The target is a dinitrogenase iron-molybdenum cofactor biosynthesis domain-containing protein from Desulfovibrionales, possibly shown here as a single domain.

Target sequence: MFIELYKFGRIVIQGQTYTRDVKILEGRVVPHWWRESGHRVVLGDIRDLLRTAPEVIVFGMGKPGLMRLDPDVRDYLQREEIETIEQPTAQAMETINSLLQSGRRMAAGIHLTC

The binder is an antibody Fv, which starts as: VH: EVQLQQSGAELVKPGASVKLSCTASGFTFTDAAIHWVKQRPEQGLEWIGRIIPSSGHTRYDPKFQGKATITADTSSNSAYLQVSSLTSEDTAVYYCARQLLDTRPMDYWGQGTSVTVSS VL: DIQMTQTTSSLSASLGDRVTISCRASQDILDLVNWYQQKPDGTVKLLIYYADELFSGVPSRFSGSGSGTDYSLTISNLEQEDVATYFCQQVFTLPSTFGGGTKLEIK

Predicted complex (target, then binder):
Amino acid sequence: MFIELYKFGRIVIQGQTYTRDVKILEGRVVPHWWRESGHRVVLGDIRDLLRTAPEVIVFGMGKPGLMRLDPDVRDYLQREEIETIEQPTAQAMETINSLLQSGRRMAAGIHLTC
Amino acid sequence: EVQLQQSGAELVKPGASVKLSCTASGFTFTDAAIHWVKQRPEQGLEWIGRIIPSSGHTRYDPKFQGKATITADTSSNSAYLQVSSLTSEDTAVYYCARQLLDTRPMDYWGQGTSVTVSS
Amino acid sequence: DIQMTQTTSSLSASLGDRVTISCRASQDILDLVNWYQQKPDGTVKLLIYYADELFSGVPSRFSGSGSGTDYSLTISNLEQEDVATYFCQQVFTLPSTFGGGTKLEIK
Repeated sequence: MFIELYKFGRIVIQGQTYTRDVKILEGRVVPHWWRESGHRVVLGDIRDLLRTAPEVIVFGMGKPGLMRLDPDVRDYLQREEIETIEQPTAQAMETINSLLQSGRRMAAGIHLTC
Repeated sequence: EVQLQQSGAELVKPGASVKLSCTASGFTFTDAAIHWVKQRPEQGLEWIGRIIPSSGHTRYDPKFQGKATITADTSSNSAYLQVSSLTSEDTAVYYCARQLLDTRPMDYWGQGTSVTVSS
Repeated sequence: DIQMTQTTSSLSASLGDRVTISCRASQDILDLVNWYQQKPDGTVKLLIYYADELFSGVPSRFSGSGSGTDYSLTISNLEQEDVATYFCQQVFTLPSTFGGGTKLEIK
């Protein structure tokens, strides 16, 4: 798996174009990542990521990076010793590609817009 | 066939230490964490802690910090639980169990080791 | 720490019955609940994980349900081999914690 391109509002992964927010888990893309609060991530929004027991979760915070983790999410991930990387999505793309090649168990939540 | 073979029953005196073993077969040992669980007579299950043998990283229930020590040896596919300063409250059956690192359940359990602390 | 409560410590049922064993968490645990069977000889086996996923090799008469703080294990068409103690476990946060167990007997 490799993220080929990101532009505002779209991302290309393994030749497939996505125009809504996506997750990456277990080496696959889960499309249409919907959140009740569009710019705030709560634990329920990452339920499926948590099931895969990742070593690291990368959050693509959008362009210009306005998505935020609820404080309870950040506190939980720290307490559970899950490395958390929060970056604007363009930077997150590079980090995700690097982690995918490293063989570390990773998961991602990617916001494509503002 | 996934198996966790635990060491035999122990009869030990108060104040001593005991070291229990859990030997894995039928899977790649370094793909998993090994958990330890205590069950006192007629009581429920208590999680003691776990080790990730590939890194040596451990986590403990605070109640067992200083009482229990978990180690692993990847060359022998074995995990160990040492219980120190034994008292009657340490009389229990001790289980090891496997957790594959990409999931959360403890899917296969050892047969349990009975430890009796008697004066 | 998260408390897991099984209010029924023992229950008695007849062959062929449908039984339900309850488990309550002290907070929302995002369905990160497992169910285990401990036979009288001490053998422990995983039945259900993530609240409702059947583990490989487990008979389909076992099922799990629930969300938030309230979870249950259901055994349909009760068989003699189902005589055991059943435990729930939360795997949401460490330290992981178990319910007190529900002992099932056949009358």

The site combines helical residues (L43, G44, R47, L50, R51, T52, Y76, R79 and E80) with loop residues (E26, A53, E81, I82 and R105). Target residues carry no prefix, while H: and L: mark the antibody's heavy and light chains. Numbering runs sequentially along each chain rather than following an antibody scheme.

Every structure and binding effect here is inferred by computation, not observed. Each design is compared with the parent sequence, meaning the best one so far.

## Design 1

What follows from H:D102→N/L:L32→F, which removes a charge in CDR-H3 and adds an aromatic ring in CDR-L1?

Result: The design is expected to be a much stronger binder, and it becomes the parent sequence. L:L32 only grazes R51, whereas L:F32 lies against R47, L50 and R51. A broad ring plausibly suits the surface formed by a leucine and the hydrocarbon stems of two arginines. H:N102 stays as lightly engaged as the aspartate, brushing R51, T52 and A53 and trading R105 for E26. The ring makes the more visible change, but the swaps arrive together, so neither can claim the gain alone.

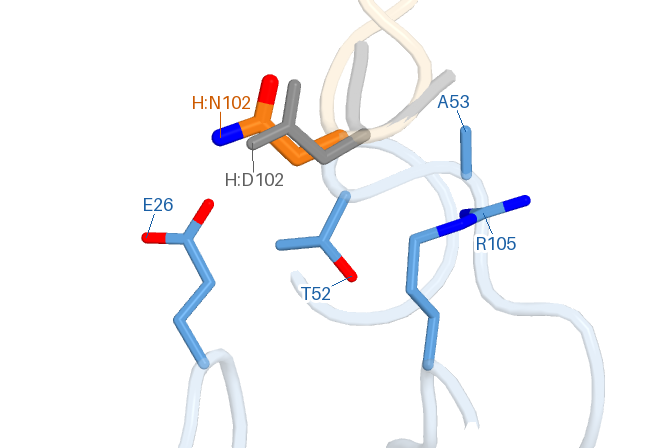
H:D102→N is shown with E26, T52, A53 and R105, the old side chain in gray, the new one in orange and the target's residues in blue. In every panel, a dashed line is a polar contact in that particular model; the description keeps to bonds found in a majority of the models.

## Design 2

How does the antibody fare with H:R59→Y in CDR-H2?

Result: This swap is predicted to diminish binding sharply, so it is dropped. H:R59 rests against E81 and forms a salt bridge with it, while the uncharged tyrosine finds no lasting partner. The antibody settles differently, with H:R50 bonding to E80 and the R79 backbone and H:I52 meeting E81. Meanwhile H:L101 and H:R104 lose their hydrogen bonds to R105 and L50, and L:F32 leaves R47. The charge pair at E81 appears to help position the whole interface.

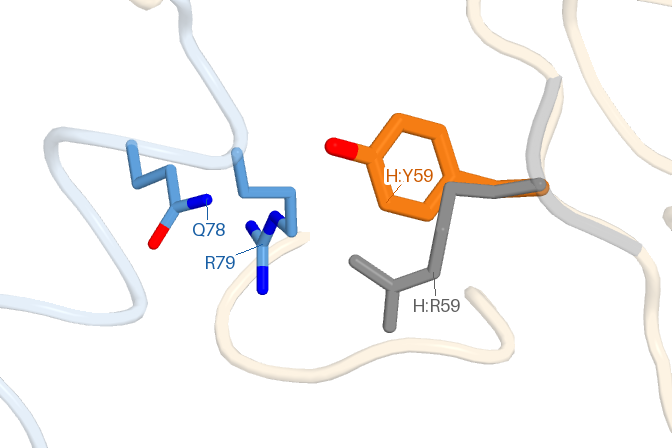
H:R59→Y is shown near Q78 and R79, with the old binder overlaid on the new pose.

## Design 3

What happens with L:D31→T/L:F92→V, which puts small, branched side chains into CDR-L1 and CDR-L3?

Result: A much weaker binder is expected, and neither swap is kept. In the parent sequence, L:D31 forms a salt bridge with R47, and L:F92 leans on Y76 and hydrogen bonds to it through the backbone. The variant cannot be placed reliably on the target, so its contacts are unknown. Losing either the charge or the large hydrophobic surface could be responsible.

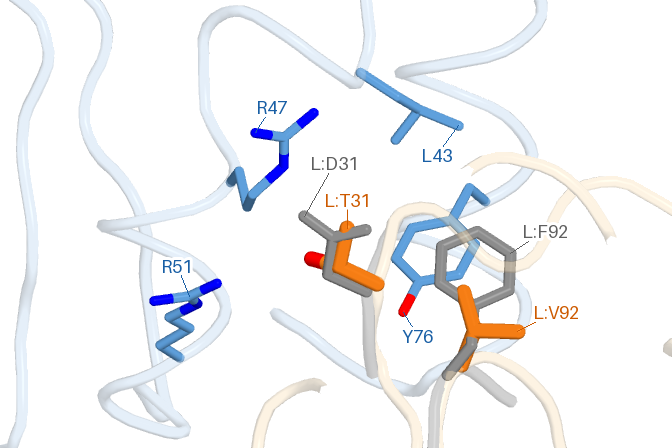
L:D31→T/L:F92→V is shown with L43, R47, R51 and Y76, the variant overlaid on the earlier design's pose.

## Design 4

What is the effect of L:F32→Q, a flexible amide in place of the CDR-L1 ring?

Result: The swap is expected to hurt badly, and phenylalanine stays. Where the ring covers R47, L50 and R51, glutamine just skims L50. A new salt bridge between L:E53 and R51 does not make up the difference. Because this swap is made alone, it supports the inference that nonpolar coverage of this patch matters.

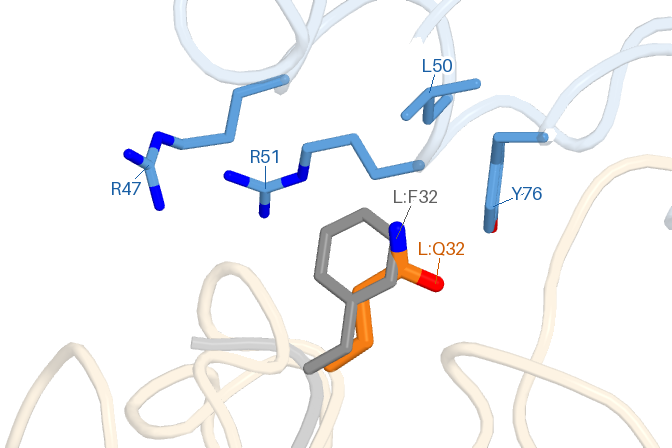
L:F32→Q is shown beside R47, L50, R51 and Y76.

## Design 5

How does H:Q99→L, a polar-to-hydrophobic swap at the base of CDR-H3, play out?

Result: Predicted binding falls steeply, and the parent sequence stands. H:Q99 makes only glancing contact with A53, and leucine makes no steady contact at all. Elsewhere, L:F32 loses R47 while L:E53 gains a salt bridge with R51. So little direct contact hardly explains so large a loss, though glutamine may help support the shape of the loop.

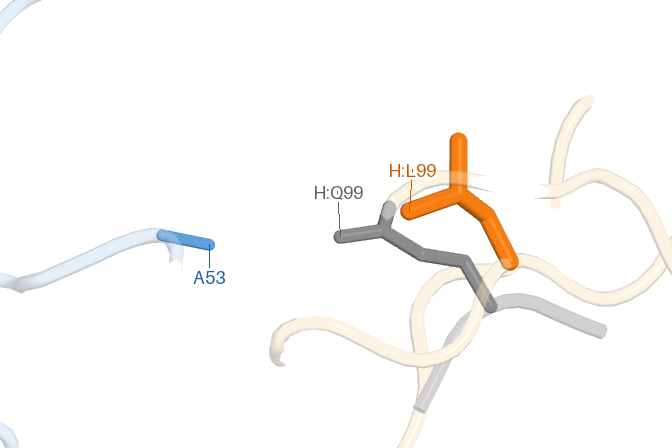
H:Q99→L is shown near A53.

## Design 6

What does L:L94→N do in CDR-L3?

Result: Binding is expected to stay about the same, and the swap is not adopted. Both residues hydrogen bond to E80 through their backbone, and asparagine adds a bond from its side chain. However, neighboring L:T93 gives up its own bond to E80 and settles against Y76. The antibody seems to exchange one hydrogen bond for another without net benefit.

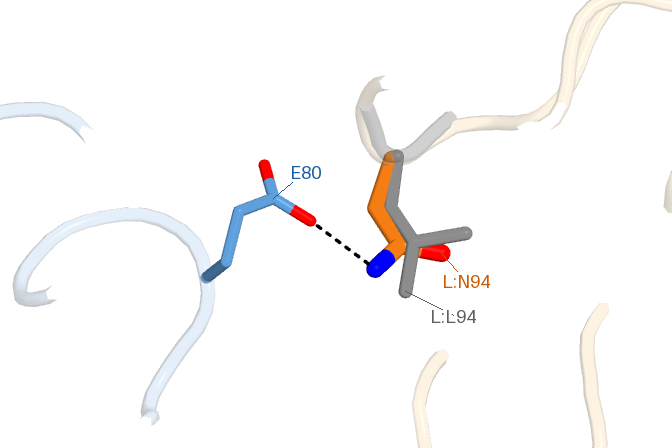
L:L94→N is shown next to E80.

## Design 7

What comes of H:L101→S, which places a small hydroxyl side chain in CDR-H3?

Result: This design is expected to be a far weaker binder and is set aside. H:L101 lies along R105 and also reaches it with a backbone hydrogen bond. With serine, no trustworthy arrangement of the complex emerges. Serine has the same backbone groups, so the loss suggests that the leucine side chain matters, perhaps by covering the arginine's stem or steadying the loop.

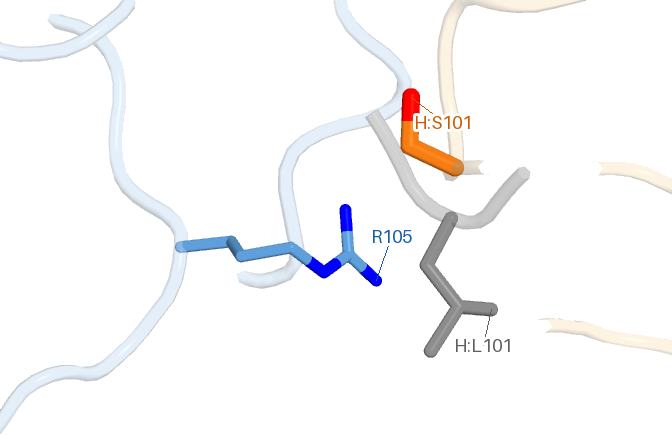
H:L101→S is shown with R105, the variant overlaid on the earlier design's pose.

## Design 8

What is the outcome of H:N102→D/L:T93→P, which restores the starting aspartate in CDR-H3 and puts proline in CDR-L3?

Result: Together the swaps are predicted to diminish binding greatly, and both are discarded. In the parent sequence, H:N102 sits loosely by E26, R51, T52 and A53, and L:T93 hydrogen bonds to E80. The variant's placement is too uncertain to give contacts. Aspartate might be repelled by E26, while proline removes a hydroxyl and constrains the backbone, but their effects cannot be separated.

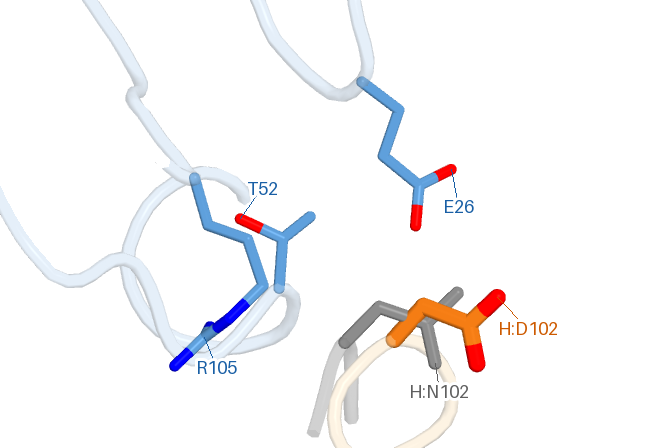
H:N102→D is shown with E26, T52 and R105, the variant overlaid on the earlier design's pose.

## Design 9

How does L:F92→I, an aromatic-to-aliphatic swap in CDR-L3, compare?

Result: It is expected to hurt, so L:F92 remains. Phenylalanine engages Y76 with both ring and backbone, but isoleucine touches L43 and directs its backbone bond to R79. The antibody moves, breaking the contacts of H:R59 with E81 and the hydrogen bond from H:L101 to R105. H:I52 and H:S55 take over at E81, and H:R50 bonds to the R79 backbone. Isoleucine branches right beside the backbone, like the valine in design 3, and that shape may fit poorly against Y76.

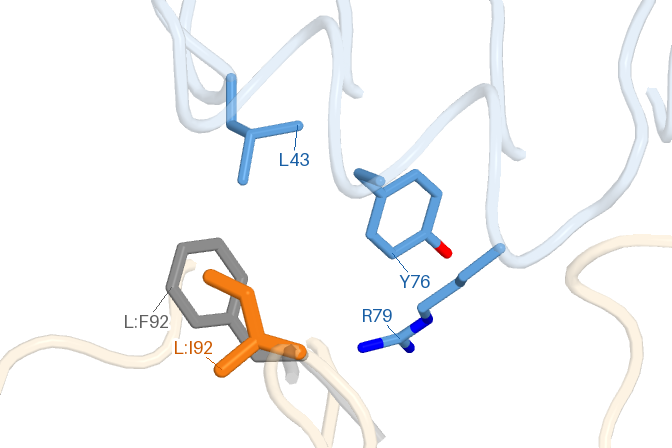
L:F92→I is shown with L43, Y76 and R79, with the old binder overlaid on the new pose.

## Design 10

What happens when H:P105→I replaces the proline in CDR-H3?

Result: The swap is predicted to boost binding, and this design becomes the parent sequence. Neither proline nor isoleucine holds any steady contact with the target, and the gains appear nearby. H:N102 now hydrogen bonds to E26, while H:R104 nestles against L50 and hydrogen bonds to Y76. The benefit is probably indirect, since removing proline's backbone constraint could let the loop present these neighbors better.

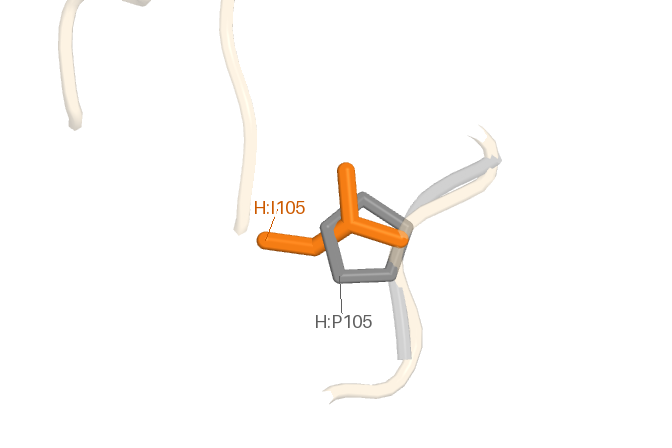
H:P105→I is shown with no target residue close enough to be drawn.

## Design 11

What results from H:L101→D/H:T103→V, which adds a negative charge to CDR-H3 and removes a hydroxyl?

Result: The pair is expected to give a weaker binder and is not carried forward. H:D101 keeps both of leucine's interactions with R105 and adds a salt bridge. H:V103, like threonine, only brushes R51, T52 and A53. However, H:N102 loses its bond to E26 and H:R104 no longer rests against L50. Either swap may unsettle the loop, at a cost the new charge pair apparently does not repay.

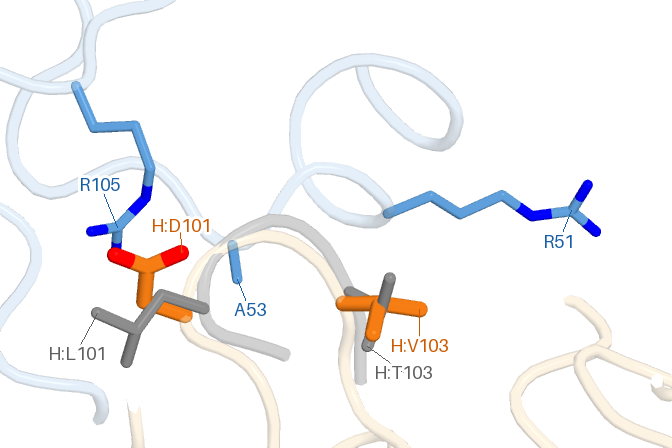
H:L101→D/H:T103→V is shown with R51, A53 and R105.

## Design 12

How does the design respond to L:F32→E, an acidic side chain in CDR-L1?

Result: A large drop in binding is predicted, and the swap is rejected. Glutamate lies against R51 and forms a salt bridge with it, but gives up the ring's contacts with R47 and L50. H:R104 lets go of L50 in favor of R51 and a salt bridge with E80, and L:Y50 loses its bond to the R51 backbone. As with glutamine, a polar side chain seems a poor substitute for the ring, even when its charge complements the target.

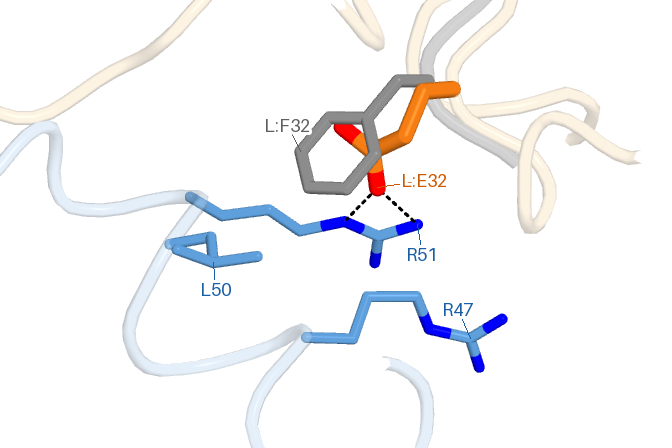
L:F32→E is shown beside R47, L50 and R51.

## Design 13

What do the aromatic swaps H:L101→H/L:F32→W do in CDR-H3 and CDR-L1?

Result: They are expected to hurt severely, leaving the parent sequence unchanged. Histidine preserves leucine's contacts with R105, tryptophan still covers R47, L50 and R51, and L:T93 gains a hydrogen bond to R79. What disappears is the H:N102 bond to E26 and the close fit of H:R104 against L50, as in design 11. The bulkier rings may crowd CDR-H3, but the contacts do not fully explain the size of the loss or show which swap causes it.

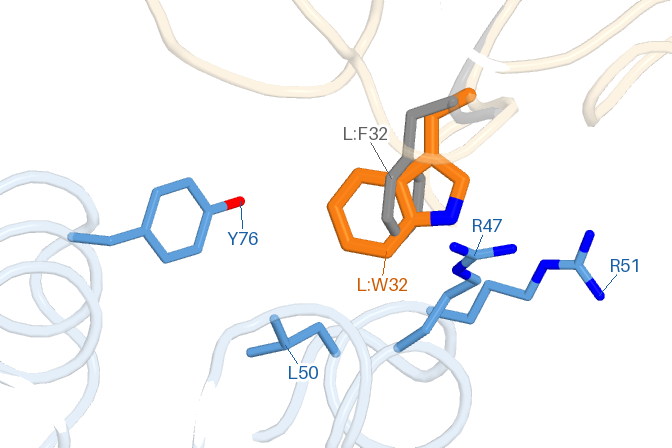
L:F32→W is shown with R47, L50, R51 and Y76.

## Design 14

What is the effect of L:F92→L in CDR-L3?

Result: Predicted binding is essentially unchanged, and phenylalanine is retained. Leucine reproduces the ring's current contacts, touching L43 and Y76 and keeping the backbone bond to Y76. L:L30 gains contact with G44, while the H:L101 side chain slips off R105. Aromaticity therefore seems optional here. Unlike isoleucine and valine, both leucine and phenylalanine branch farther from the backbone, which may be the shape this spot needs.

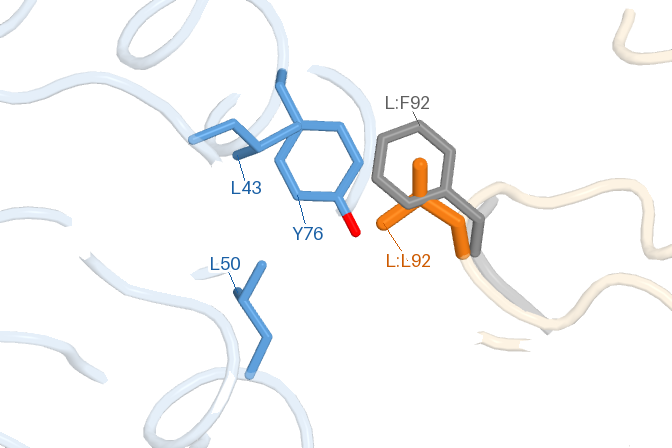
L:F92→L is shown with L43, L50 and Y76.

## Design 15

How does L:T93→V fare, with a methyl replacing a hydroxyl in CDR-L3?

Result: The swap is expected neither to help nor to hurt appreciably, and it is not kept. Threonine's hydrogen bond to E80 gives way to valine's nonpolar contact with Y76 and E80, while L:F92 loses touch with L43. The similarly shaped side chains seem to offer equivalent ways of filling this position, so the hydroxyl looks dispensable.

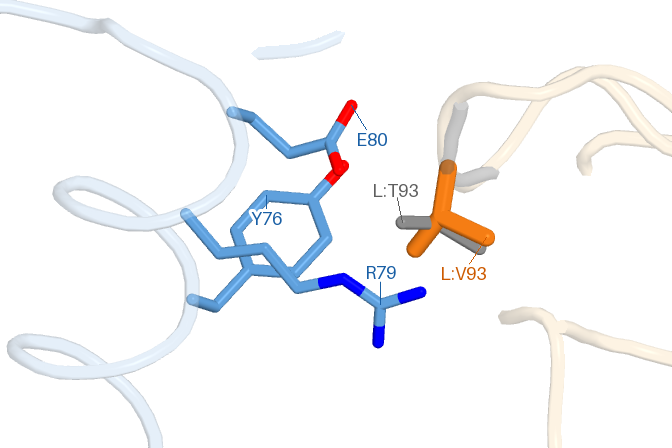
L:T93→V is shown with Y76, R79 and E80.

## The final design

The best overall is design 10, which carries H:D102→N/H:P105→I/L:L32→F. It is expected to be a much stronger binder than the starting antibody, and its interface is modelled with confidence.

Final sequence: VH: EVQLQQSGAELVKPGASVKLSCTASGFTFTDAAIHWVKQRPEQGLEWIGRIIPSSGHTRYDPKFQGKATITADTSSNSAYLQVSSLTSEDTAVYYCARQLLNTRIMDYWGQGTSVTVSS VL: DIQMTQTTSSLSASLGDRVTISCRASQDILDFVNWYQQKPDGTVKLLIYYADELFSGVPSRFSGSGSGTDYSLTISNLEQEDVATYFCQQVFTLPSTFGGGTKLEIK

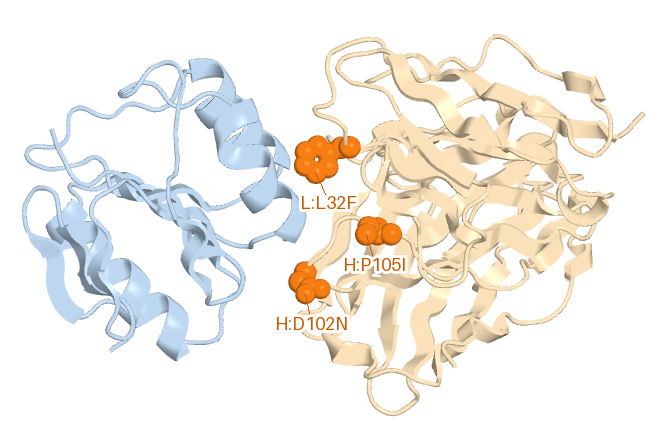
The whole final complex is shown with the target in pale blue, the binder in pale orange and the side chains that differ from the start as orange spheres.

## What this target wants

The predictions favor nonpolar cover for the helical surface, flanked by charge pairs. Phenylalanine at L:32 spans R47, L50 and R51, and phenylalanine or leucine at L:92 meets L43 and Y76. On one side, H:R59 pairs with E81, supported by H:H57. On the other, L:D31 pairs with R47, although its contribution is never tested alone. L:L30 against L43 and L:Y50 against R51 extend the light chain's coverage.

In CDR-H3, the predictions favor glutamine at H:99, leucine at H:101 beside R105, and isoleucine over proline at H:105. That loop lets H:N102 reach E26 and H:R104 engage L50 and Y76. Near E80 there is more freedom, with valine tolerated at L:93 and asparagine at L:94.

They disfavor polar side chains at L:32, branching next to the backbone at L:92, tyrosine at H:59, leucine at H:99 and serine at H:101. Tryptophan at L:32, threonine at L:31, proline at L:93, valine at H:103, and aspartate or histidine at H:101 are suspect only as members of unfavorable pairs, as is a return to aspartate at H:102. Throughout, an added salt bridge brings no predicted gain when the surrounding fit is lost.